Antibody Substitutions at a Helical Surface of NusB

The antibody Fv described here covered a mostly helical surface of NusB, a transcription antitermination protein from Neisseriaceae. One side of this surface, rich in charged residues, lay mainly under the light chain. The other, where aromatic side chains bordered a glycine-containing loop, lay under the heavy chain. All structures and binding effects below were predicted by computation, and none was measured.

Target sequence: MKTPRRRAREFAVQALYQAALNQAGAPETAKNIRESQDFAKADDALFTALFFGAANKQSEYMQIIRPLLDRDEKDVNPVERAVLLMACHELSAMPETPYPVIINEAIEVTKTFGGTDSHKFINGILDKLAAQLRPNDPKRS

Starting design: VH: QITLKESGPTLVKPTQTLTLTCTVSGFSLTKNQVHWIRQPPGKALEWLGVIFDAGYKNYNAAFMSRLTITKDNSKNQVVLTMNNMDPVDTATYYCARSKLLRNRLDYWGQGTLVTVSS VL: DIQMTQSPSSLSASVGDRVTITCKASQDIDDDVAWYQQKPGKAPKLLIYDADTRFTGVPDRFSGSGYGTDFTFTISSLQPEDIATYFCQQTKELPLTFGQGTKLEIK

Predicted structure:
């Protein structure tokens, strides 16, 4: 079964994308997302932490992400950007989730919404990001 | 109240370019997505692609070399262009709506039959 | 790409009957399946999404179930207005893919 946490990450990416597109504030965007009938199956606490955390620190996270990109920032599509912001926040602020889980979940969400090779791009960036943000986690070689 | 309508030619000759327009009403293209789907006679529906804002597009790999989808949010239009049409491309073409970053198609147009023949 | 295999291709039933249509996915798609109704000459209509959730305004006699690869769509008591073609769609990933459809007729 698709887990409530997987659904929360999907909704967080949707919310980050939607907020940027509509130039709407985070509280209004979250209200719109929560009004969806299928939101009841999602982990609301995780959605809230990921969406508001990433949205509130967008500029800070982009400063961390930008040097790691293999392309110009303008060539990162909006779905990829939303996934990177969400994962960057989770890596930075939520140490209870192991970084391999964070990366795997980001890849799965990318497969749902992204282009044919978007998940490979995401995986490459997040490997580098985890090395930077989780240097003391085990198994980093 | 929510409607989508496909318009364009119903007969196209082989090698010509097909252009279809989906005109939408009752929703905003900045809060929703429009997909293109076709159904050849007697066959399953085939998803062609979707366009997002900021120029991001996702096309079915089988068609991506000759397919272009564009949109104009102010005109409420999403346009499908398919080059080098062939008789096997004869199908009913549909546009359909989803919410942003959703894959279920909650409202569909009536469809338009496009015949490709000499 | 994810293949959706739908059965049966056609079905005849009487008013009041319970009707069941199935879809099988070529790989695990969780509950990411939608079901549509299309009457002749009309636009398709979304009935069920996430395998078991009715879309707004859809009557209670329409239901769905399943997880993984095997999905079922049911009409609990067939009505005359339910004559249509029904098809499933996986919503797990792009490209979106569909079952071939089931033509439902009343005896």
């Amino acid at each position: 079964m698709k887990t409530p946490r997987r659904r929360a990450r999907e909704f967080a990416v949707q919310a980050l994308y939607q907020a940027a597109l509509n130039q709407a504030g985070a509280p209004e965007t979250a209200k719109n997302i929560r009004e969806s009938q299928d939101f009841a199956k999602a982990d609301d606490a995780l959605f809230t932490a990921l969406f508001f955390g990433a949205a509130n620190k967008q500029s800070e996270y982009m400063q961390i992400i930008r040097p790691l990109l293999d392309r110009d920032e303008k060539d990162v599509n909006p779905v990829e950007r939303a996934v990177l912001l969400m994962a960057c926040h989770e890596l930075s602020a939520m140490p209870e989730t192991p970084y391999p889980v964070i990366i795997n979940e980001a890849i799965e969400v990318t497969k749902t919404f992204g282009g044919t090779d978007s998940h490979k791009f995401i995986n490459g960036i997040l490997d580098k990001l985890a090395a930077q943000l989780r240097p003391n986690d085990p198994k980093r070689s | 109240q929510i409607t989508l309508k496909e318009s364009g030619p119903t007969l196209v000759k082989p090698t010509q370019t097909l252009t279809l327009t989906c005109t939408v009403s009752g929703f905003s293209l900045t809060k929703n997505q429009v997909h293109w789907i076709r159904q050849p006679p007697g066959k399953a529906l085939e998803w062609l692609g979707v366009i997002f804002d900021a120029g991001y597009k996702n096309y079915n790999a089988a068609f991506m070399s000759r397919l272009t989808i564009t949109k104009d949010n102010s005109k409420n239009q999403v346009v499908l262009t398919m080059n080098n049409m062939d008789p096997v491309d004869t199908a009913t073409y549909y546009c359909a709506r989803s919410k942003l970053l959703r894959n279920r198609l909650d409202y569909w147009g009536q469809g338009t039959l496009v015949t490709v023949s000499s | 790409d994810i293949q959706m295999t739908q059965s049966p291709s056609s079905l005849s039933a009487s008013v009041g009957d319970r009707v069941t249509i199935t879809c099988k996915a070529s790989q695990d798609i969780d509950d990411d399946v939608a079901w549509y109704q299309q009457k002749p000459g009309k636009a398709p209509k979304l009935l069920i999404y996430d395998a078991d959730t009715r879309f707004t305004g859809v009557p209670d006699r329409f239901s769905g179930s399943g997880y993984g690869t095997d999905f079922t769509f049911t009409i609990s008591s067939l009505q005359p207005e339910d004559i249509a073609t029904y098809f499933c769609q996986q919503t797990k990933e792009l490209p979106l893919t569909f079952g071939q459809g089931t033509k439902l007729e009343i005896k």

Numbering runs sequentially along each chain rather than by an antibody scheme, and residues without a chain label belong to the target. Each mutant was compared with the parent, the best design up to that point, and its substitutions were carried forward only if it became the new parent.

1. With heavy-chain F52M/light-chain Y49T, the antibody was predicted to grip the target about as well as before. Methionine rested against target Y17, as phenylalanine had. Threonine gave up the tyrosine's hydrogen bond to Q37 and its packing against D38, suggesting that neither was essential in this setting.

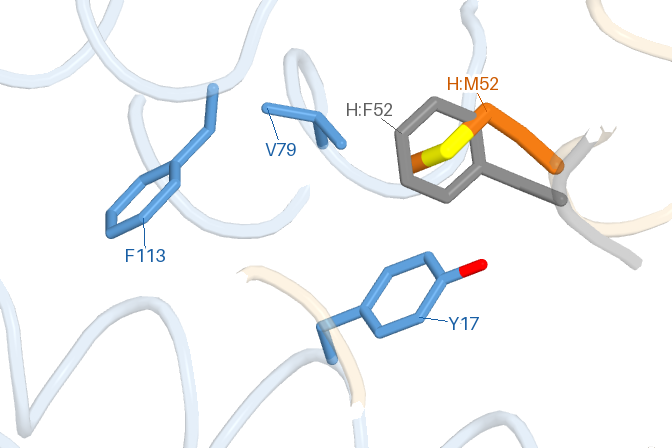
Heavy-chain F52M is shown near target Y17, V79 and F113, with the old side chain gray, the new one orange and the target residues blue. The close-ups each come from a single predicted structure, whose polar contacts are dashed; the description keeps to bonds found in a majority of the models.

2. Per the model, light-chain D30W/T53M probably boosted affinity, and this mutant became the parent. In CDR-L1, aspartate had lain against target K2 alone, whereas tryptophan also reached R6 and E108. In CDR-L2, methionine settled against Q37 and K41, which threonine had only grazed. Long polar side chains have hydrocarbon stems that larger residues can cover, a plausible source of the gain, although neither substitution could be credited separately.

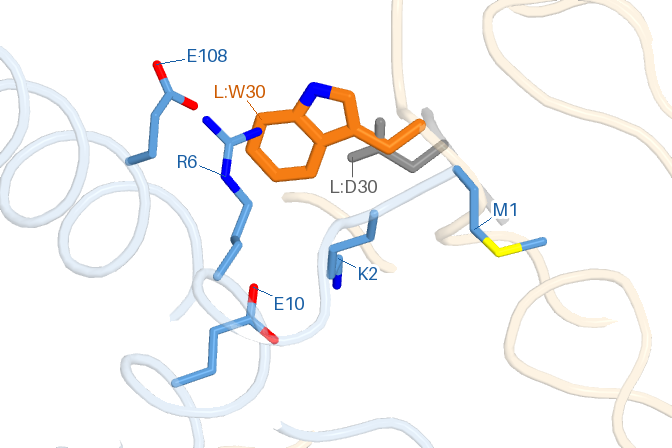
Light-chain D30W is shown with target K2, R6, E10 and E108.

3. In the computational screen, heavy-chain R104H was predicted to leave binding essentially unchanged. The CDR-H3 arginine had formed a salt bridge with target D38, which the shorter, mostly neutral histidine scarcely reached. The hydrogen bond from light-chain Y49 to Q37 also disappeared. The bridge may have been dispensable because heavy-chain R102 paired with D38 too.

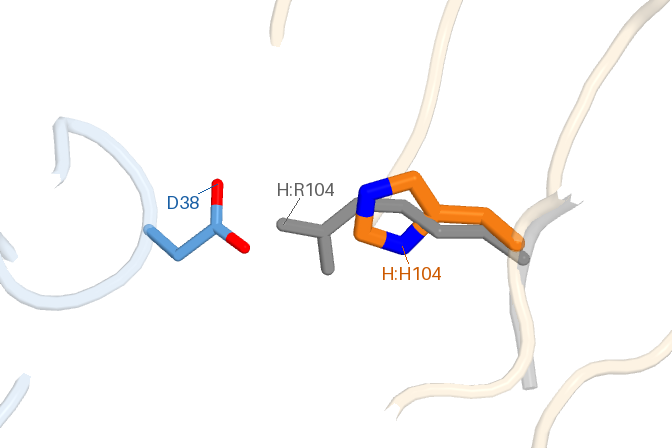
Heavy-chain R104H is shown beside target D38.

4. What light-chain D50I did to predicted binding was improve it, making this mutant the parent. The aspartate had bridged to target R7 but also sat near the negative D38. Isoleucine packed against D38 and K41, while light-chain D31 gained a salt bridge to K41 and light-chain D32 switched from K2 to R7. Removing the repulsion probably helped, especially as neighboring aspartates could still satisfy R7.

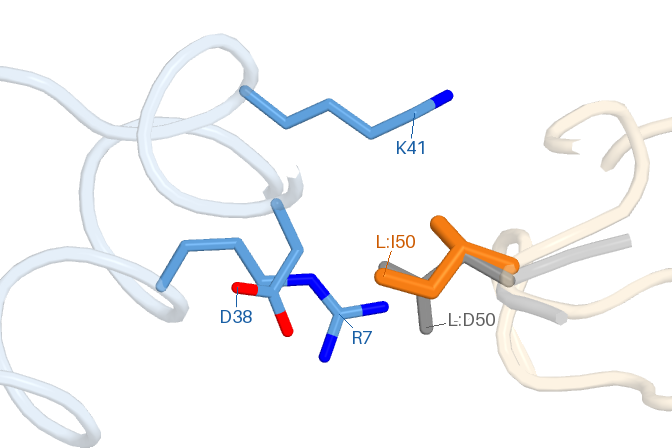
Light-chain D50I is shown among target R7, D38 and K41.

5. With heavy-chain R102H/light-chain W30D, the modelled grip on the target was weaker. Arginine had hydrogen-bonded to target Q14 and paired with D38, whereas histidine merely brushed Q14. The aspartate kept contact with K2 but lost the tryptophan's reach to T3 and R6. Either loss could have been responsible, as could the accompanying separation of heavy-chain D53 from target Y17.

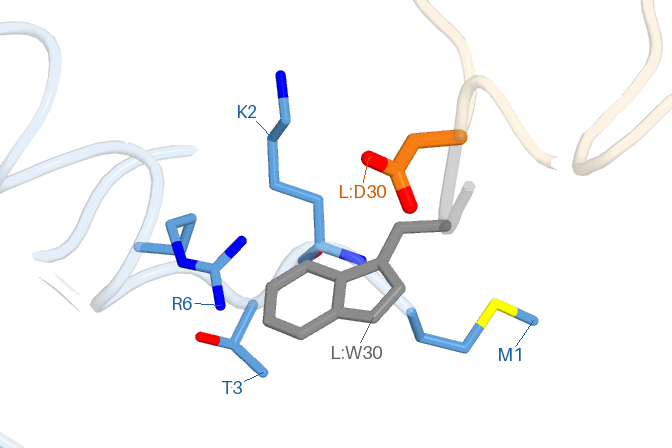
Light-chain W30D is shown with target M1, K2, T3 and R6.

6. Per the model, light-chain D31Q probably lowered affinity by a large margin. The aspartate had formed salt bridges with target R7 and K41, while glutamine made only glancing contact with these residues and T3. An amide can form hydrogen bonds but carries no charge, so the result suggested that this basic patch called for an acidic partner.

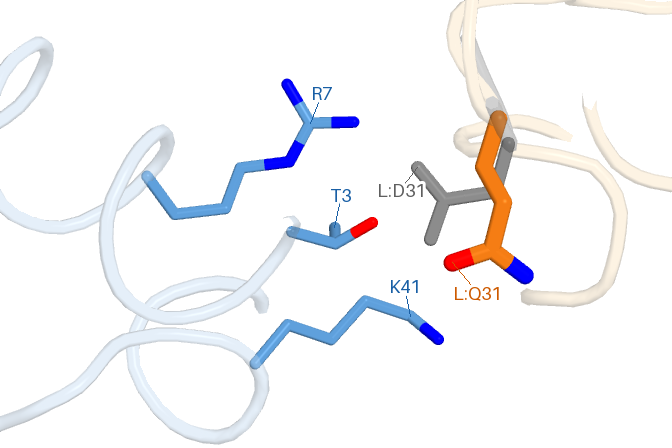
Light-chain D31Q is shown near target T3, R7 and K41.

7. In the screen, heavy-chain Y56S was predicted to weaken binding greatly. This CDR-H2 tyrosine had spread across target Y17, N77, P78, V79, G114 and G115 and hydrogen-bonded to the backbone of F113. Serine retained only a faint contact with N77, and heavy-chain N58 lost its bond to the G115 backbone. A hydroxyl apparently offered little without the ring that positioned it and filled the space between the target loops.

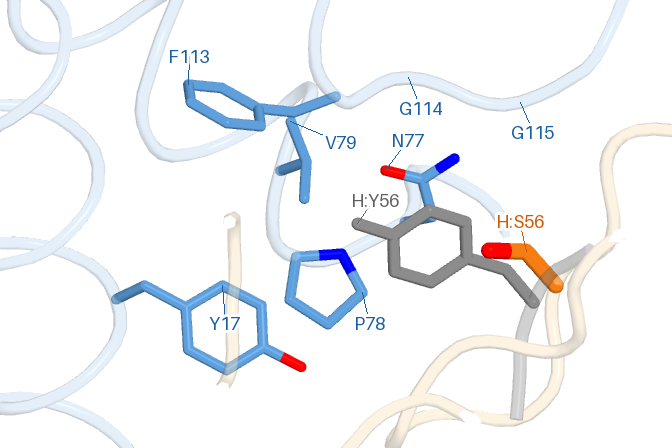
Heavy-chain Y56S is shown with target Y17, N77 to V79, and F113 to G115.

8. The computed effect of light-chain E93W, relative to the parent, was to reduce binding. The CDR-L3 glutamate had leaned on target K111 while lying near the like-charged E108. Tryptophan removed that apparent repulsion and packed against both residues. These changes looked favorable, so the contacts did not explain the result.

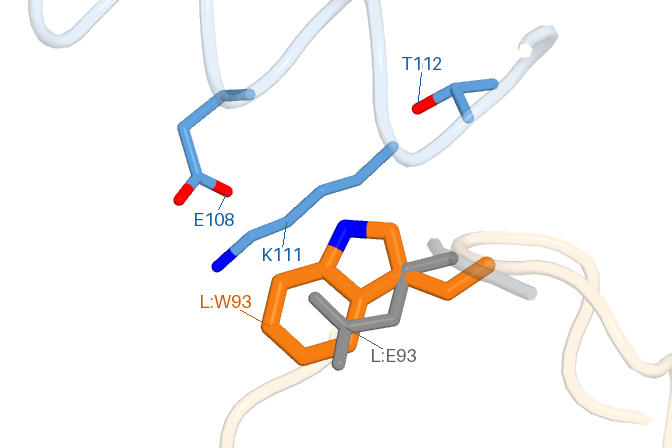
Light-chain E93W is shown beside target E108, K111 and T112.

9. With heavy-chain K57H, the antibody was expected to hold the target less well. The lysine had made a backbone-to-backbone hydrogen bond with target T116, but histidine only skimmed G115 and T116. Heavy-chain F52 also lost contact with F113, and heavy-chain D53 with Y17. Because histidine has the same backbone atoms, the cost was probably indirect, arising from a shift in how CDR-H2 sat.

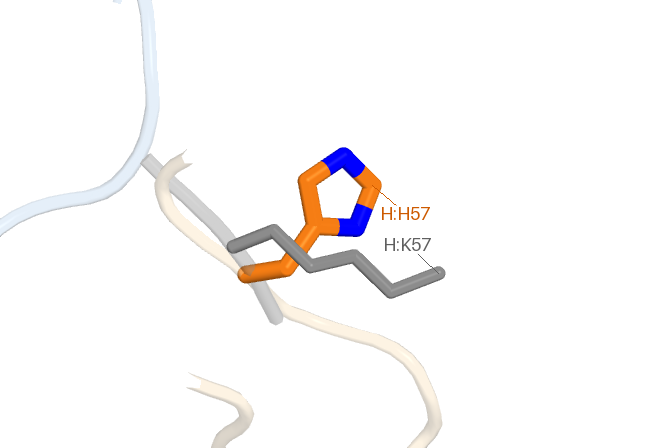
Heavy-chain K57H is shown with no target residue close enough to be drawn.

10. Per the model, heavy-chain L100S probably raised affinity, and the mutant became the parent. Leucine had packed against target Y17 and Q18, whereas serine used its backbone to hydrogen-bond with Q14. Meanwhile heavy-chain A54 gained a backbone hydrogen bond to Y17 and packing against Y17 and L21. A smaller residue in CDR-H3 may thus have let neighboring CDR-H2 fit the helix more closely.

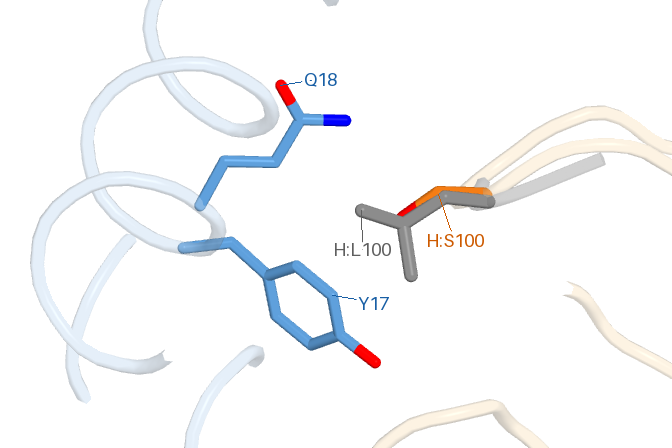
Heavy-chain L100S is shown next to target Y17 and Q18.

11. In the screen, heavy-chain L101V was predicted to weaken binding. Both side chains lay against target Q14, Y17 and F113, so no lost partner accounted for the difference. Valine is shorter and branches nearer the backbone, and it may have filled this partly aromatic site less snugly.

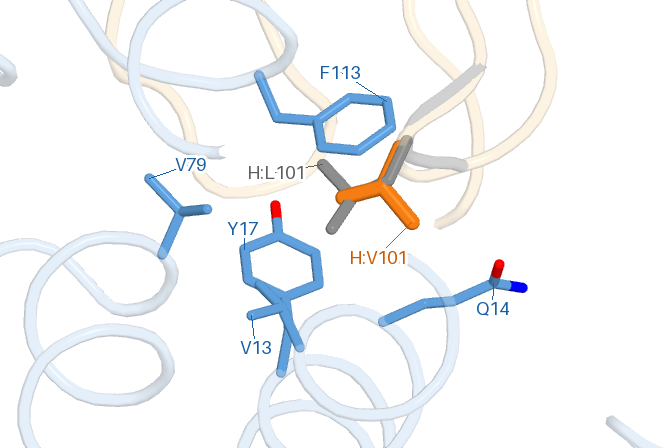
Heavy-chain L101V is shown among target V13, Q14, Y17, V79 and F113.

12. What light-chain D31F did to predicted binding was reduce it. Phenylalanine packed against target R7 and K41 but could not reproduce the aspartate's salt bridge to R7, and light-chain M53 lost its contacts with D38 and K41. As with glutamine at this position, the missing negative charge was a likely cause.

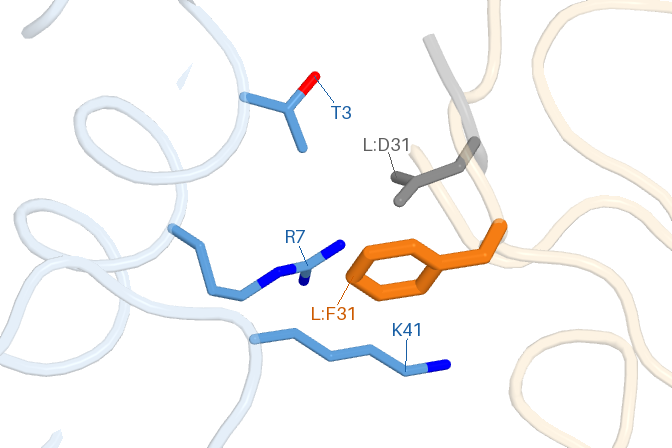
Light-chain D31F is shown near target T3, R7 and K41.

13. With light-chain D31K/Y49G, the predicted grip was far weaker. In the parent, the aspartate had paired with target R7 and the framework tyrosine had hydrogen-bonded to Q37. The mutant could not be placed reliably on the target, so its contacts were unknown. Repulsion between lysine and the basic patch would fit the earlier results at light-chain position 31, but the glycine could also have contributed.

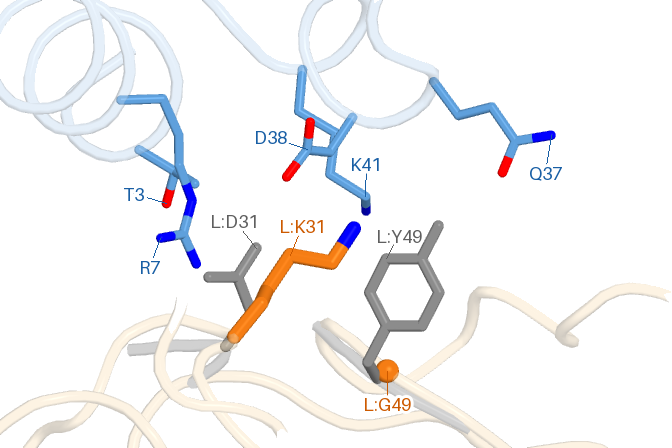
Light-chain D31K/Y49G is shown laid onto the parent's pose, with target T3, R7, Q37, D38 and K41.

14. Per the model, heavy-chain D53G/light-chain W30N probably lowered affinity. Glycine surrendered the aspartate's hydrogen bond and packing with target Y17. Asparagine hardly reached R6, where tryptophan had covered both R6 and E108. Contact thinned in two separate places at once, so the cost could not be assigned to either.

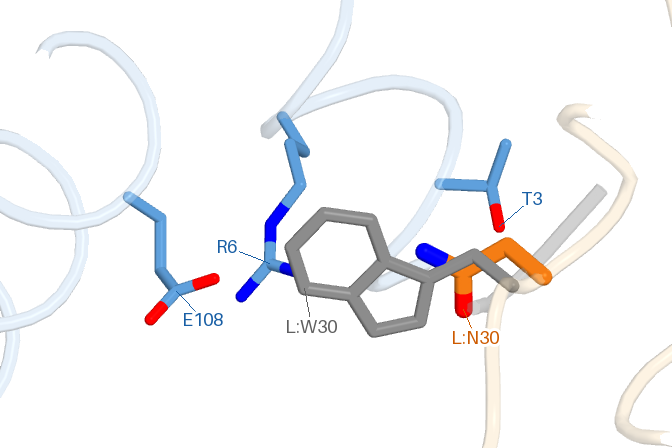
Light-chain W30N is shown with target T3, R6 and E108.

15. In the screen, light-chain D52E was predicted to leave binding about the same. Aspartate and glutamate each formed a salt bridge with target K41, although light-chain M53 lost contact with D38 in the mutant. The flexible lysine presumably accommodated the longer acid.

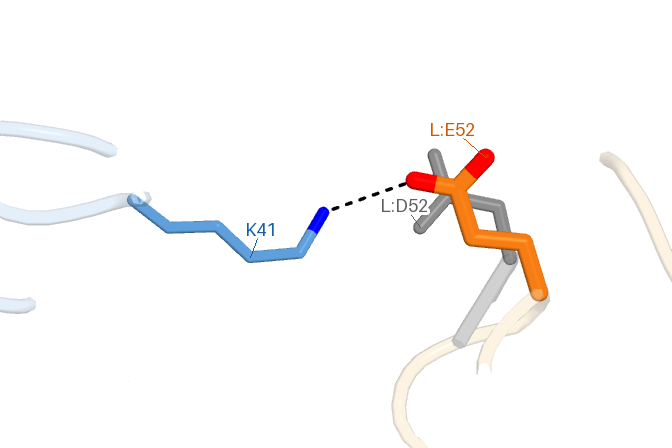
Light-chain D52E is shown beside target K41.

16. The computed effect of heavy-chain F52M/light-chain M53Y was to reduce binding. The new heavy-chain methionine contacted target Y17 instead of F113, and heavy-chain Y56 lost its contacts with Y17, V79 and the F113 backbone while gaining a hydrogen bond to N77. The light-chain tyrosine kept Q37 and K41 but not D38. Heavy-chain F52M had been tolerated in the first mutant, but with a different parent and partner, so light-chain M53Y could not be blamed alone.

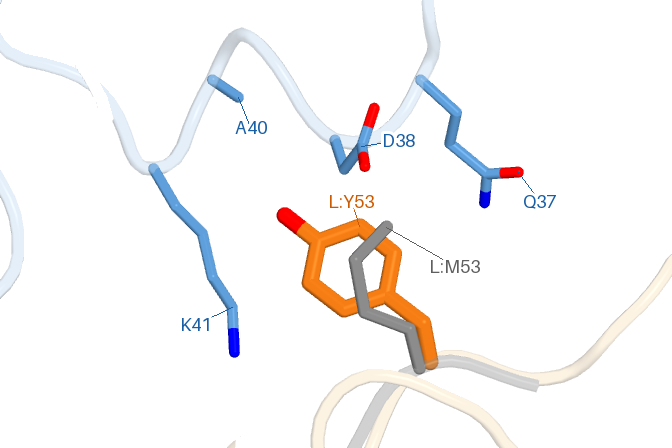
Light-chain M53Y is shown with target Q37, D38, A40 and K41.

17. With light-chain Y49H, the antibody was predicted to hold the target about equally well, and the parent was retained. Histidine preserved the tyrosine's hydrogen bond to target Q37. New backbone hydrogen bonds linked light-chain I50 to K41 and light-chain R54 to Q37, while heavy-chain R102 lost contact with F11. These changes may have roughly cancelled.

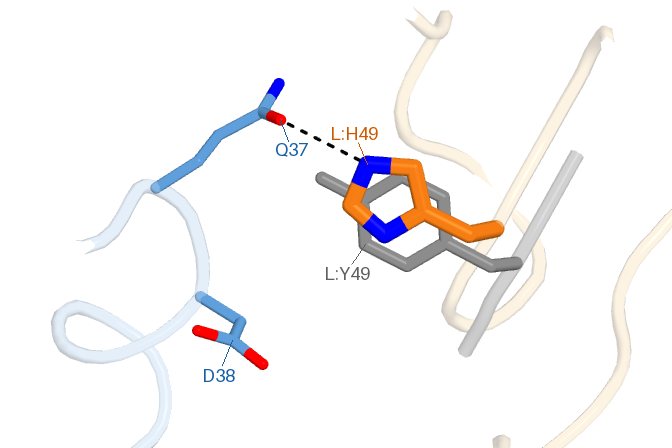
Light-chain Y49H is shown next to target Q37 and D38.

The best design overall was mutant 10, which carried light-chain D30W/D50I/T53M and heavy-chain L100S. It was predicted to bind far better than the starting design, and its interface was modelled with confidence.

Final design: VH: QITLKESGPTLVKPTQTLTLTCTVSGFSLTKNQVHWIRQPPGKALEWLGVIFDAGYKNYNAAFMSRLTITKDNSKNQVVLTMNNMDPVDTATYYCARSKSLRNRLDYWGQGTLVTVSS VL: DIQMTQSPSSLSASVGDRVTITCKASQDIWDDVAWYQQKPGKAPKLLIYIADMRFTGVPDRFSGSGYGTDFTFTISSLQPEDIATYFCQQTKELPLTFGQGTKLEIK

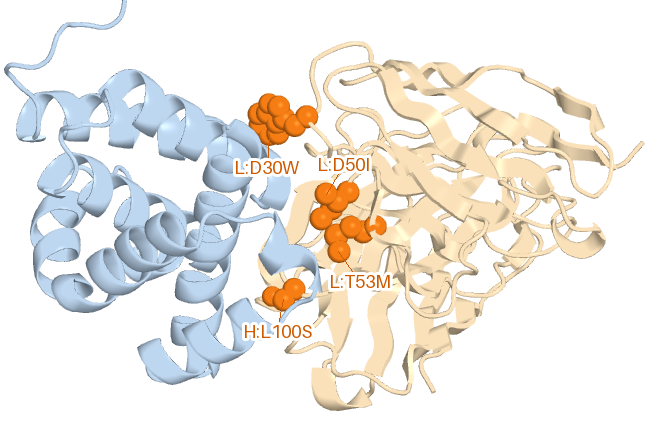
The whole final complex is shown with the target pale blue, the antibody pale orange and the side chains that differ from the start as orange spheres.

On the aromatic side of the target, the predictions favored a large aromatic residue at heavy-chain 56, where tyrosine spanned Y17 and the nearby loops, and leucine over valine at heavy-chain 101. They preferred a small serine to leucine at heavy-chain 100, and lysine to histidine at heavy-chain 57, whose backbone met T116. Heavy-chain F52, D53 and R102 also appeared worth keeping, although each was changed only alongside another residue.

On the charged side, the predictions favored aspartate at light-chain 31, facing target R7, and a hydrophobic isoleucine at light-chain 50, beside target D38. Tryptophan at light-chain 30 and methionine at light-chain 53 were favored as a pair. There was latitude for either acid at light-chain 52, and for histidine at light-chain 49 or heavy-chain 104. Above all, the predictions argued against removing the negative charge at light-chain 31 or the ring at heavy-chain 56, and they also disfavored aspartate at light-chain 50 and tryptophan at light-chain 93.